# Fitting a nanobody to a bacterial plasmid stabilization protein

A surface that mixes aromatic rings, small polar groups and charges poses a chemical problem: a binder must cover the greasy parts without leaving buried polar groups short of partners. The target here, a bacterial plasmid stabilization protein, offers such a surface, formed mostly by helices.

Target sequence: MKARFIAPASLEPDEAVTYYEHQLPGLGYRFFRETSISIERILFMPDAWPKVGERTRRCMLKGFPYALFYVQEQQEILVTAVAHLHRDPEHYRNRIE

Starting nanobody: EVQVVESGGGLVQPGGSLRLSCAASGFNISEYPWAIGWYRQAPGNQHERVAIIFFLGFALYPDSVKGRFTISRDNAKNTGYLQMNSLKSEDTAVYYCAAENVLDDDKNYWGQGTQVTVSS

Predicted complex (target, then binder):
Amino acid sequence: MKARFIAPASLEPDEAVTYYEHQLPGLGYRFFRETSISIERILFMPDAWPKVGERTRRCMLKGFPYALFYVQEQQEILVTAVAHLHRDPEHYRNRIE
Amino acid sequence: EVQVVESGGGLVQPGGSLRLSCAASGFNISEYPWAIGWYRQAPGNQHERVAIIFFLGFALYPDSVKGRFTISRDNAKNTGYLQMNSLKSEDTAVYYCAAENVLDDDKNYWGQGTQVTVSS
């Protein structure tokens, strides 16, 4: 099984990585590593996280106020958002199915 | 077997440019959870990471090279690149490419190294 990002979602980690790296050198790398760990866990157990829509599930990142939003397609996990938990949900609301 | 092989080192004058290549095999550089890192080591110094590019294409640099070095990749050729501009004598080092599994900090797959010499 593979993970894929839709175009808006593929750009969202860049902003977070840039922000955290500016706060402390190496923190952007740690954000990206936690994103990657969460993707691995989703690929291993796609049904493990709660639904937040009809098909969309939300996996919170450890140590950062961010979540991965995803749907399971036939042979892949489709990441639909990488978003801050406590900020403006309008940026990704229409991606929650 | 995961392998990387560097090329493109050489002698260049201060202010010049070089482009290093990192040919990867045994894994796909654009797939989770891989990253390509570039490191350098001058005699008497510890190694220093000078660039890393993650599987989604994001790159990070330390302040020592930011704005002068650019990491990139060609996914079709499974090859990473390090463009080094505005080279200084302090950039003289052996440069190493590494395949990094971001889930396992303990195990990098290192190339053989390529010498870069910046001298008048």

All structures and binding effects here are computed judgments of a modelled interface, not measurements. Residues are numbered sequentially along each chain, without an antibody numbering scheme. Every substitution is in the nanobody, whose binding loops are CDR1, CDR2 and CDR3. Each candidate is built from and compared with the baseline, the best design so far.

## Pro33 to Lys and Val102 to Leu

The starting design has no reliable pose, so its contacts are unknown. How would Pro33 to Lys in CDR1 and Val102 to Leu in CDR3 change the interaction?

Prediction: They would strengthen it greatly, and this candidate becomes the baseline. Leu102 nestles against target Tyr29, Phe32 and Ser36, and its backbone hydrogen-bonds to Arg33. Lys33 only grazes target Ser36. Leucine plausibly suits the aromatic patch, but neither substitution is tested alone.

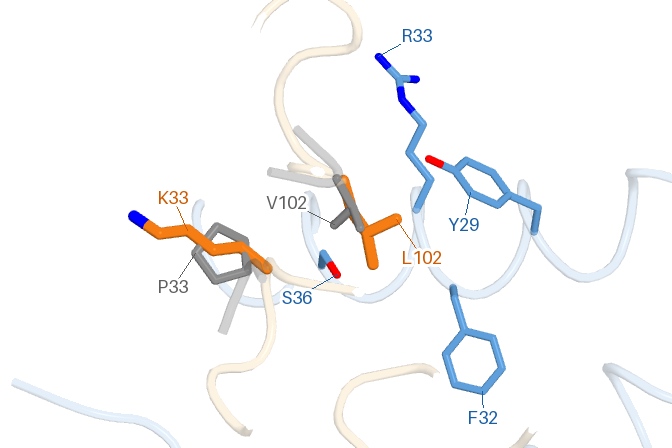
Val102 to Leu and Pro33 to Lys, with old side chains gray, new ones orange, and target Tyr29, Phe32, Arg33 and Ser36 blue. Throughout, dashed lines are the polar contacts of just the one model drawn; the text goes by what most predictions agree on, which may be fewer bonds.

## Leu56 to Gly

Leu56 in CDR2 rests on target Phe5, Ser10 and Phe32. Would a glycine variant outcompete the baseline?

Prediction: No, it would plausibly lose. Gly56 merely brushes target Ser10, probably giving up the aromatic packing for nothing in return.

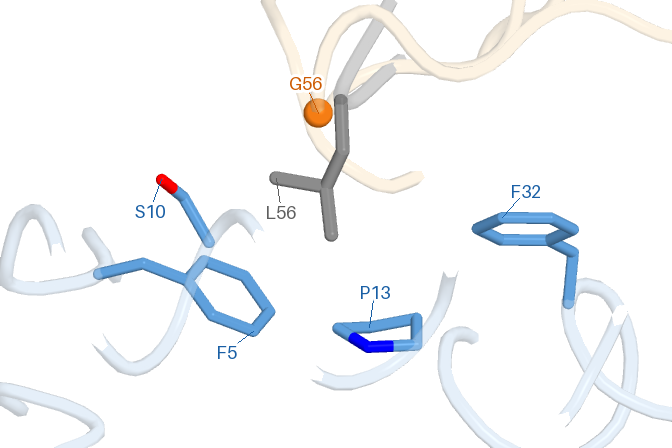
Leu56 to Gly beside target Phe5, Ser10, Pro13 and Phe32.

## Ile52 to Thr

Ile52 in CDR2 leans on target Tyr29. Could threonine here weaken the interaction?

Prediction: Unlikely; it should stay similar. Thr52 still reaches that ring, so the smaller branched side chain seems sufficient. The baseline keeps isoleucine.

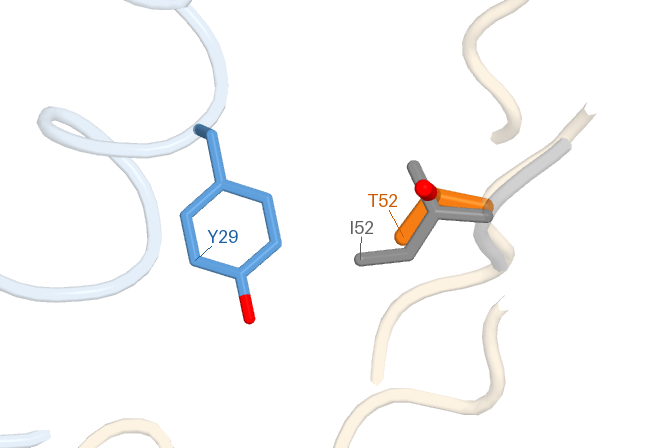
Ile52 to Thr beside target Tyr29.

## Phe54 to Tyr and Leu102 to Glu

Phe54 in CDR2 shares target Tyr29 and Phe32 with the binder's Leu102. Is binding lower or higher after Phe54 to Tyr and Leu102 to Glu?

Prediction: Much lower, and no dependable pose remains. Burying a charge against aromatic rings may be costly, though the added hydroxyl could also contribute.

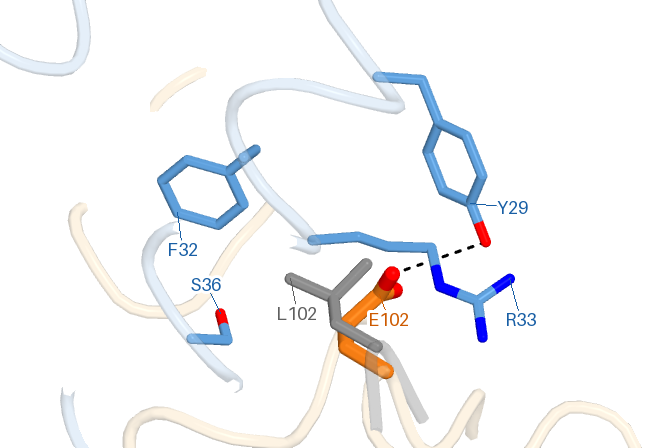
Leu102 to Glu near target Tyr29, Phe32, Arg33 and Ser36.

## Leu56 to Ser and Leu102 to Val

Both leucines touch target Phe32. How would Leu56 to Ser and Leu102 to Val change the interaction?

Prediction: They would weaken it. Ser56 makes only glancing contacts, while Val102 keeps target Tyr29 and Arg33 but loses Phe32 and Ser36. Binder Arg49 and Glu100 also let go of target Tyr29. Thinner packing is the likely cost.

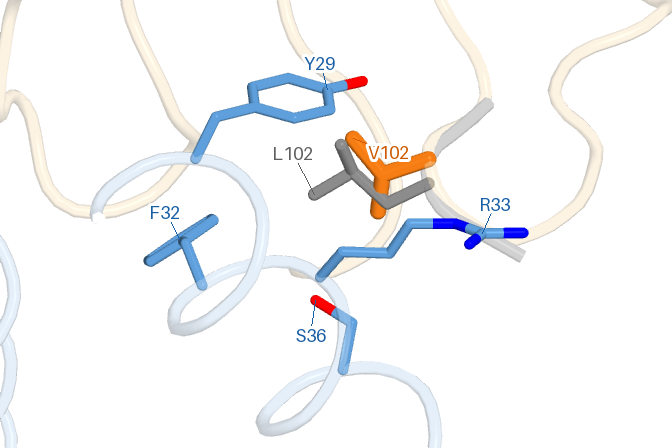
Leu102 to Val near target Tyr29, Phe32, Arg33 and Ser36.

## Phe58 to Tyr

Phe58 in CDR2 lies against target Asp14, Val17 and Phe32. Would a tyrosine variant outcompete the baseline?

Prediction: Plausibly not; they look evenly matched, and phenylalanine stays. Tyr58 preserves the packing and adds hydrogen bonds to target Thr18, which may only repay the cost of taking the hydroxyl out of water.

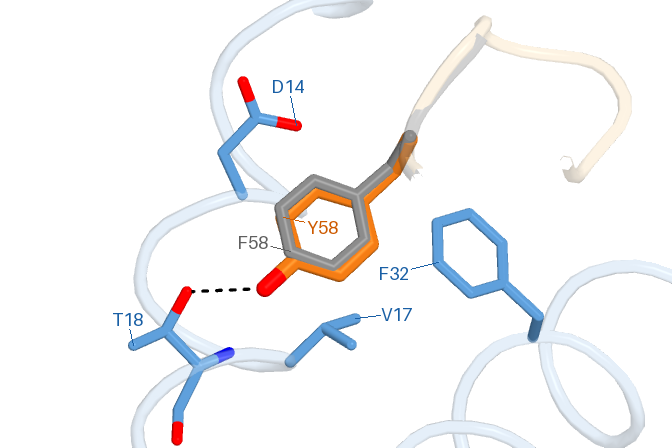
Phe58 to Tyr beside target Asp14, Val17, Thr18 and Phe32.

## Phe54 to Ile and Leu103 to Trp

Phe54 meets target Tyr29 and Phe32, while Leu103 in CDR3 covers target Ser36, Ile37 and Glu40. Could Phe54 to Ile and Leu103 to Trp weaken the interaction?

Prediction: Yes, likely by a wide margin. The nanobody can no longer be placed with confidence. Tryptophan may crowd the helix, or isoleucine may fit the rings poorly.

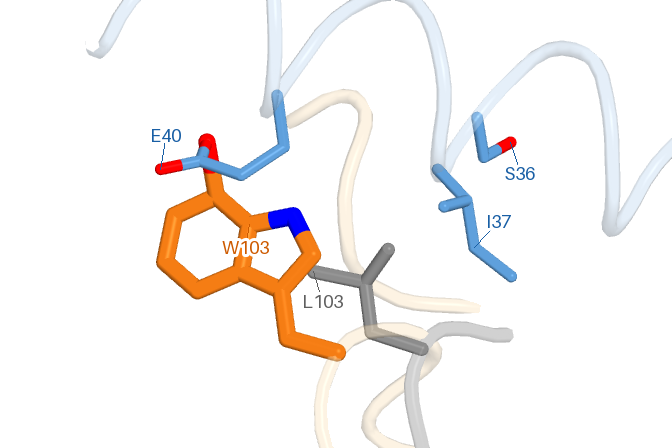
Leu103 to Trp beside target Ser36, Ile37 and Glu40.

## Leu102 to Thr

Leu102 sits against target Tyr29, Phe32 and Ser36. Is binding lower or higher with threonine here?

Prediction: Lower. Thr102 keeps the backbone bond to target Arg33 and adds a hydrogen bond to Ser36, but its packing is gone. Binder Phe55 gains contact with target Ile39. Apparently neither gain replaces leucine's nonpolar cover of the rings.

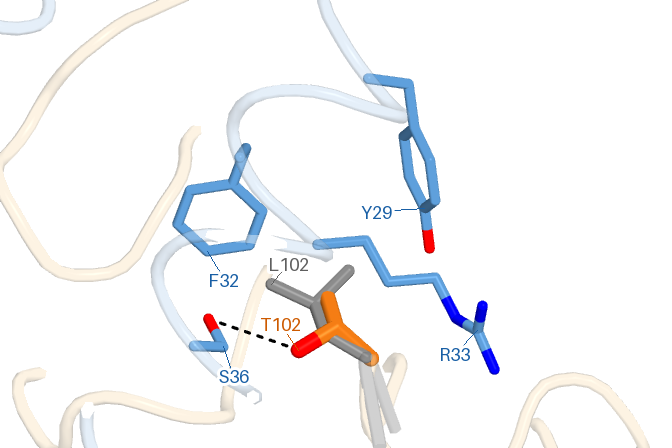
Leu102 to Thr near target Tyr29, Phe32, Arg33 and Ser36.

## Phe54 to Leu and Asp105 to Ile

Phe54 touches target Tyr29 and Phe32, and Asp105 in CDR3 forms a salt bridge with target Arg33. How would Phe54 to Leu and Asp105 to Ile change the interaction?

Prediction: They likely wouldn't, so the baseline stands. Leu54 reaches both rings, Ile105 lies along target Arg33, and a few other contacts shift. Nonpolar packing may offset the lost charge pair.

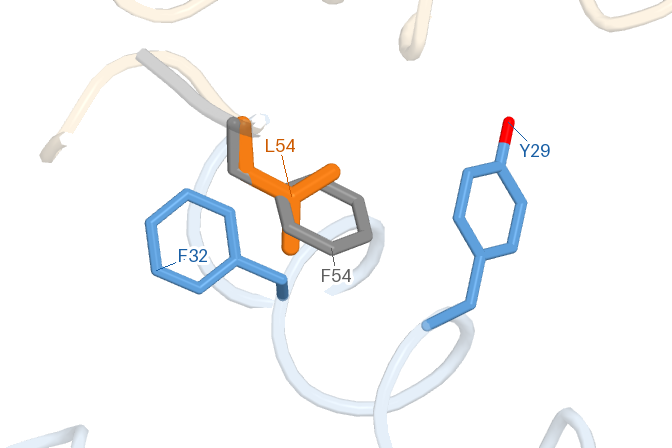
Phe54 to Leu beside target Tyr29 and Phe32.

## Asn28 to Thr and Leu103 to Asn

Asn28 in CDR1 has no lasting contact, while Leu103 rests on target Ser36, Ile37 and Glu40. Would a candidate with Asn28 to Thr and Leu103 to Asn outcompete the baseline?

Prediction: Yes, plausibly, and both substitutions carry forward. Asn103 hydrogen-bonds to target Ser36, Glu40 and the backbone of Ile37, although binder Tyr32 loses its bond to that glutamate. Thr28 remains unengaged. An amide seems well suited to this polar stretch, but an indirect effect of Thr28 cannot be excluded.

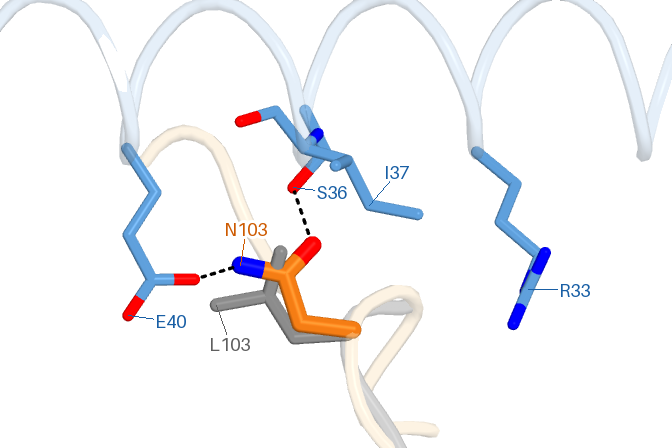
Leu103 to Asn beside target Arg33, Ser36, Ile37 and Glu40.

## Leu60 to His and Leu102 to Tyr

Leu60 in CDR2 touches target Val17 and Glu21, and binder Leu102 covers the aromatic patch. Could Leu60 to His and Leu102 to Tyr weaken the interaction?

Prediction: Yes, probably severely, leaving no reliable pose. Tyrosine may be too bulky, and histidine may be a poor partner for the target's valine.

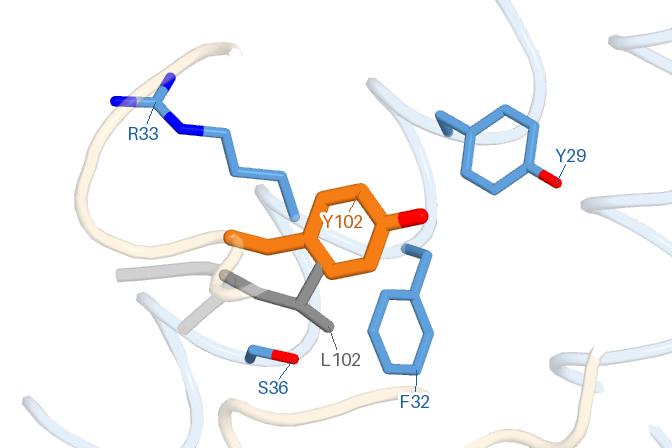
Leu102 to Tyr near target Tyr29, Phe32, Arg33 and Ser36.

## Leu56 to Asn

In this baseline, Leu56 contacts target Phe5, Ser10, Pro13 and Phe32. Is binding lower or higher with asparagine here?

Prediction: Higher, making this the new baseline. Asn56 stays against target Ser10 and Phe32 while hydrogen-bonding to Asp14 and the Ser10 backbone. Binder Tyr32 regains its bond to target Glu40, though some packing elsewhere is lost. Unlike glycine, asparagine seems to repay the lost grease with well-placed polar bonds.

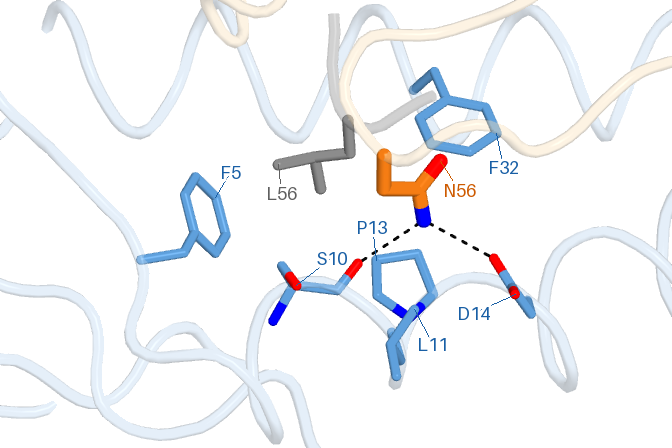
Leu56 to Asn among target Phe5, Ser10, Asp14 and Phe32.

## Phe58 to Asn and Leu102 to Ile

Phe58 covers target Asp14, Val17 and Phe32, and binder Leu102 occupies the aromatic patch. How would Phe58 to Asn and Leu102 to Ile change the interaction?

Prediction: They would weaken it sharply. Asn58 hydrogen-bonds to target Asp14 but loses Val17, while Ile102 retains all of leucine's partners. The missing ring or the altered branching may matter, but the contacts hardly explain so large a drop.

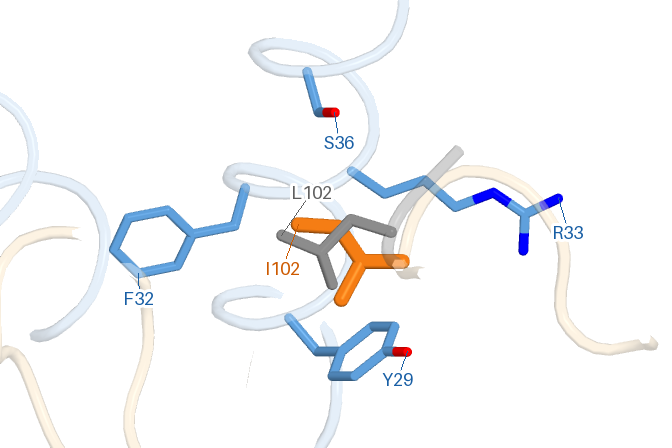
Leu102 to Ile near target Tyr29, Phe32, Arg33 and Ser36.

## Leu102 to Arg and Asp105 to Trp

Leu102 lies on the target's rings, and Asp105 pairs with target Arg33. Would a candidate with Leu102 to Arg and Asp105 to Trp outcompete the baseline?

Prediction: No, it would plausibly lose heavily, and no trustworthy pose emerges. A likely problem is placing positive charge near target Arg33 while removing its acidic partner.

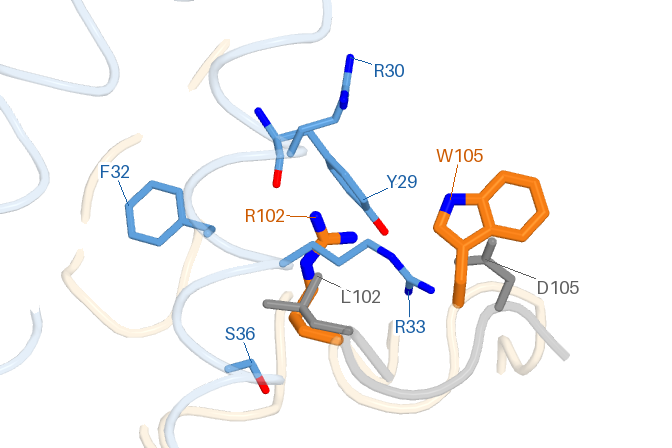
Leu102 to Arg and Asp105 to Trp, laid onto the earlier design's pose, near target Tyr29, Arg30, Phe32 and Arg33.

## Tyr32 to Asn and Phe58 to Tyr

Binder Tyr32 in CDR1 spans target Ser36, Ile39 and Glu40, hydrogen-bonding to the last. Phe58 meets target Asp14, Val17 and Phe32. Could Tyr32 to Asn and Phe58 to Tyr weaken the interaction?

Prediction: Yes, likely a great deal. Asn32 touches target Ile39 and bonds through its backbone to Ser36, but loses Glu40. Tyr58 keeps its packing and bonds to target Thr18. Since Phe58 to Tyr alone is neutral on an earlier baseline, losing Tyr32 is the likelier cause.

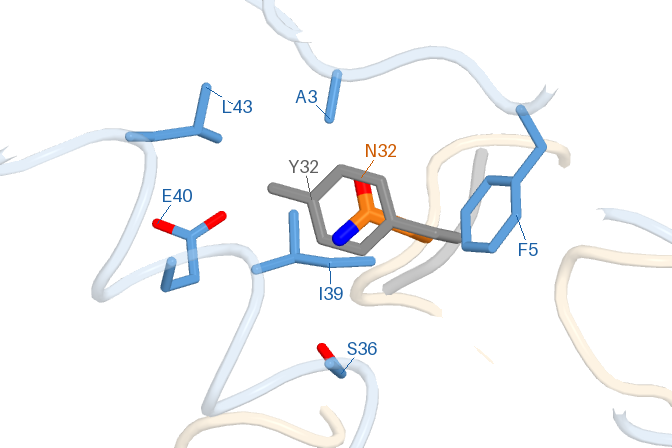
Tyr32 to Asn beside target Ser36, Ile39, Glu40 and Leu43.

## Asp105 to Glu

Asp105 forms a salt bridge with target Arg33. Is binding lower or higher with glutamate here?

Prediction: Neither; it is essentially the same, and aspartate stays. Glu105 keeps the bridge and also rests against the arginine, whose flexibility probably accommodates the extra length.

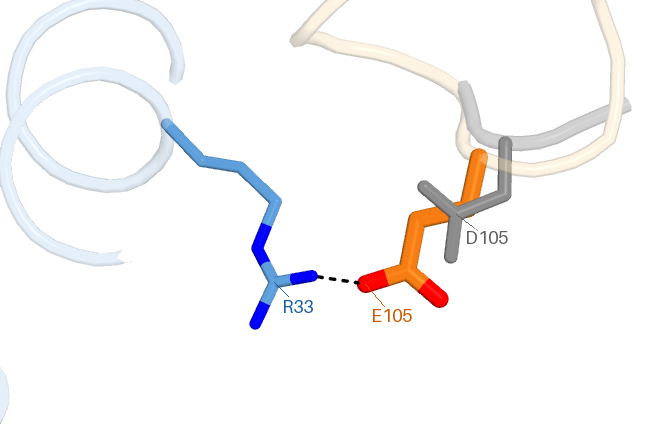
Asp105 to Glu beside target Arg33.

## Asn56 to Val and Leu102 to Ser

Asn56 bonds to target Ser10 and Asp14, while binder Leu102 covers target Tyr29 and Phe32. How would Asn56 to Val and Leu102 to Ser change the interaction?

Prediction: They would weaken it drastically, with no convincing pose left. Valine's side chain cannot hydrogen-bond and serine offers little nonpolar surface, so both sites probably suffer.

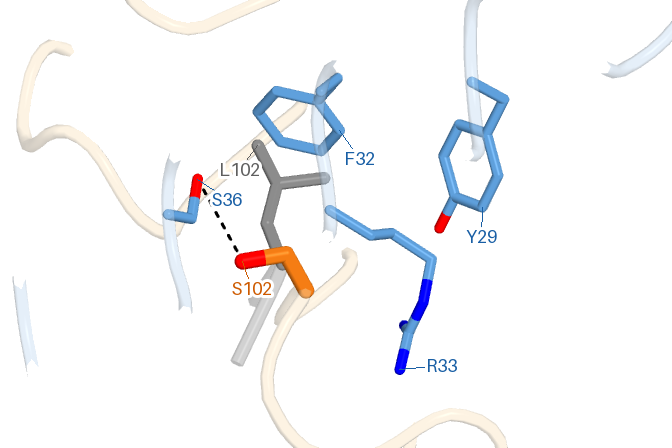
Leu102 to Ser near target Tyr29, Phe32, Arg33 and Ser36.

## What does this target want from a binder?

The best design combines Asn28 to Thr, Pro33 to Lys, Leu56 to Asn, Val102 to Leu and Leu103 to Asn. Its modelled interface is confident, and it is predicted to bind far better than the start.

Final sequence: EVQVVESGGGLVQPGGSLRLSCAASGFTISEYKWAIGWYRQAPGNQHERVAIIFFNGFALYPDSVKGRFTISRDNAKNTGYLQMNSLKSEDTAVYYCAAENLNDDDKNYWGQGTQVTVSS

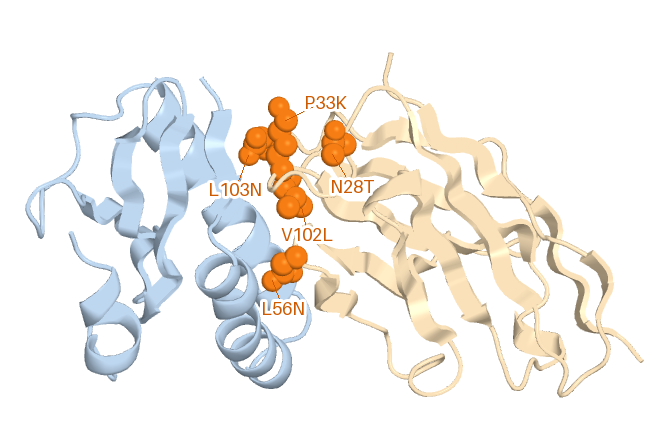
The final complex, with the target pale blue, the binder pale orange and side chains that differ from the start as orange spheres.

The predictions favor a nonpolar core over target Tyr29 and Phe32, supplied by binder Ile52, Phe54, Phe55, Phe58 and Leu102. Every candidate replacing Leu102 fares worse, although only threonine is tested alone. Thr52, Tyr58 and Glu105 are each tolerated, as is Leu54 together with Ile105, so the salt bridge to target Arg33 appears optional.

Around that core, the predictions favor side chains that both pack and hydrogen-bond: Asn56 at target Ser10 and Asp14, Asn103 at target Ser36 and Ile37, and Tyr32 at target Glu40. They argue against glycine at binder position 56 and threonine at 102. Less certainly, because the substitutions come in pairs, they also discourage charge or extra bulk at 102, tryptophan at 103, and removing the rings at 32 or 58.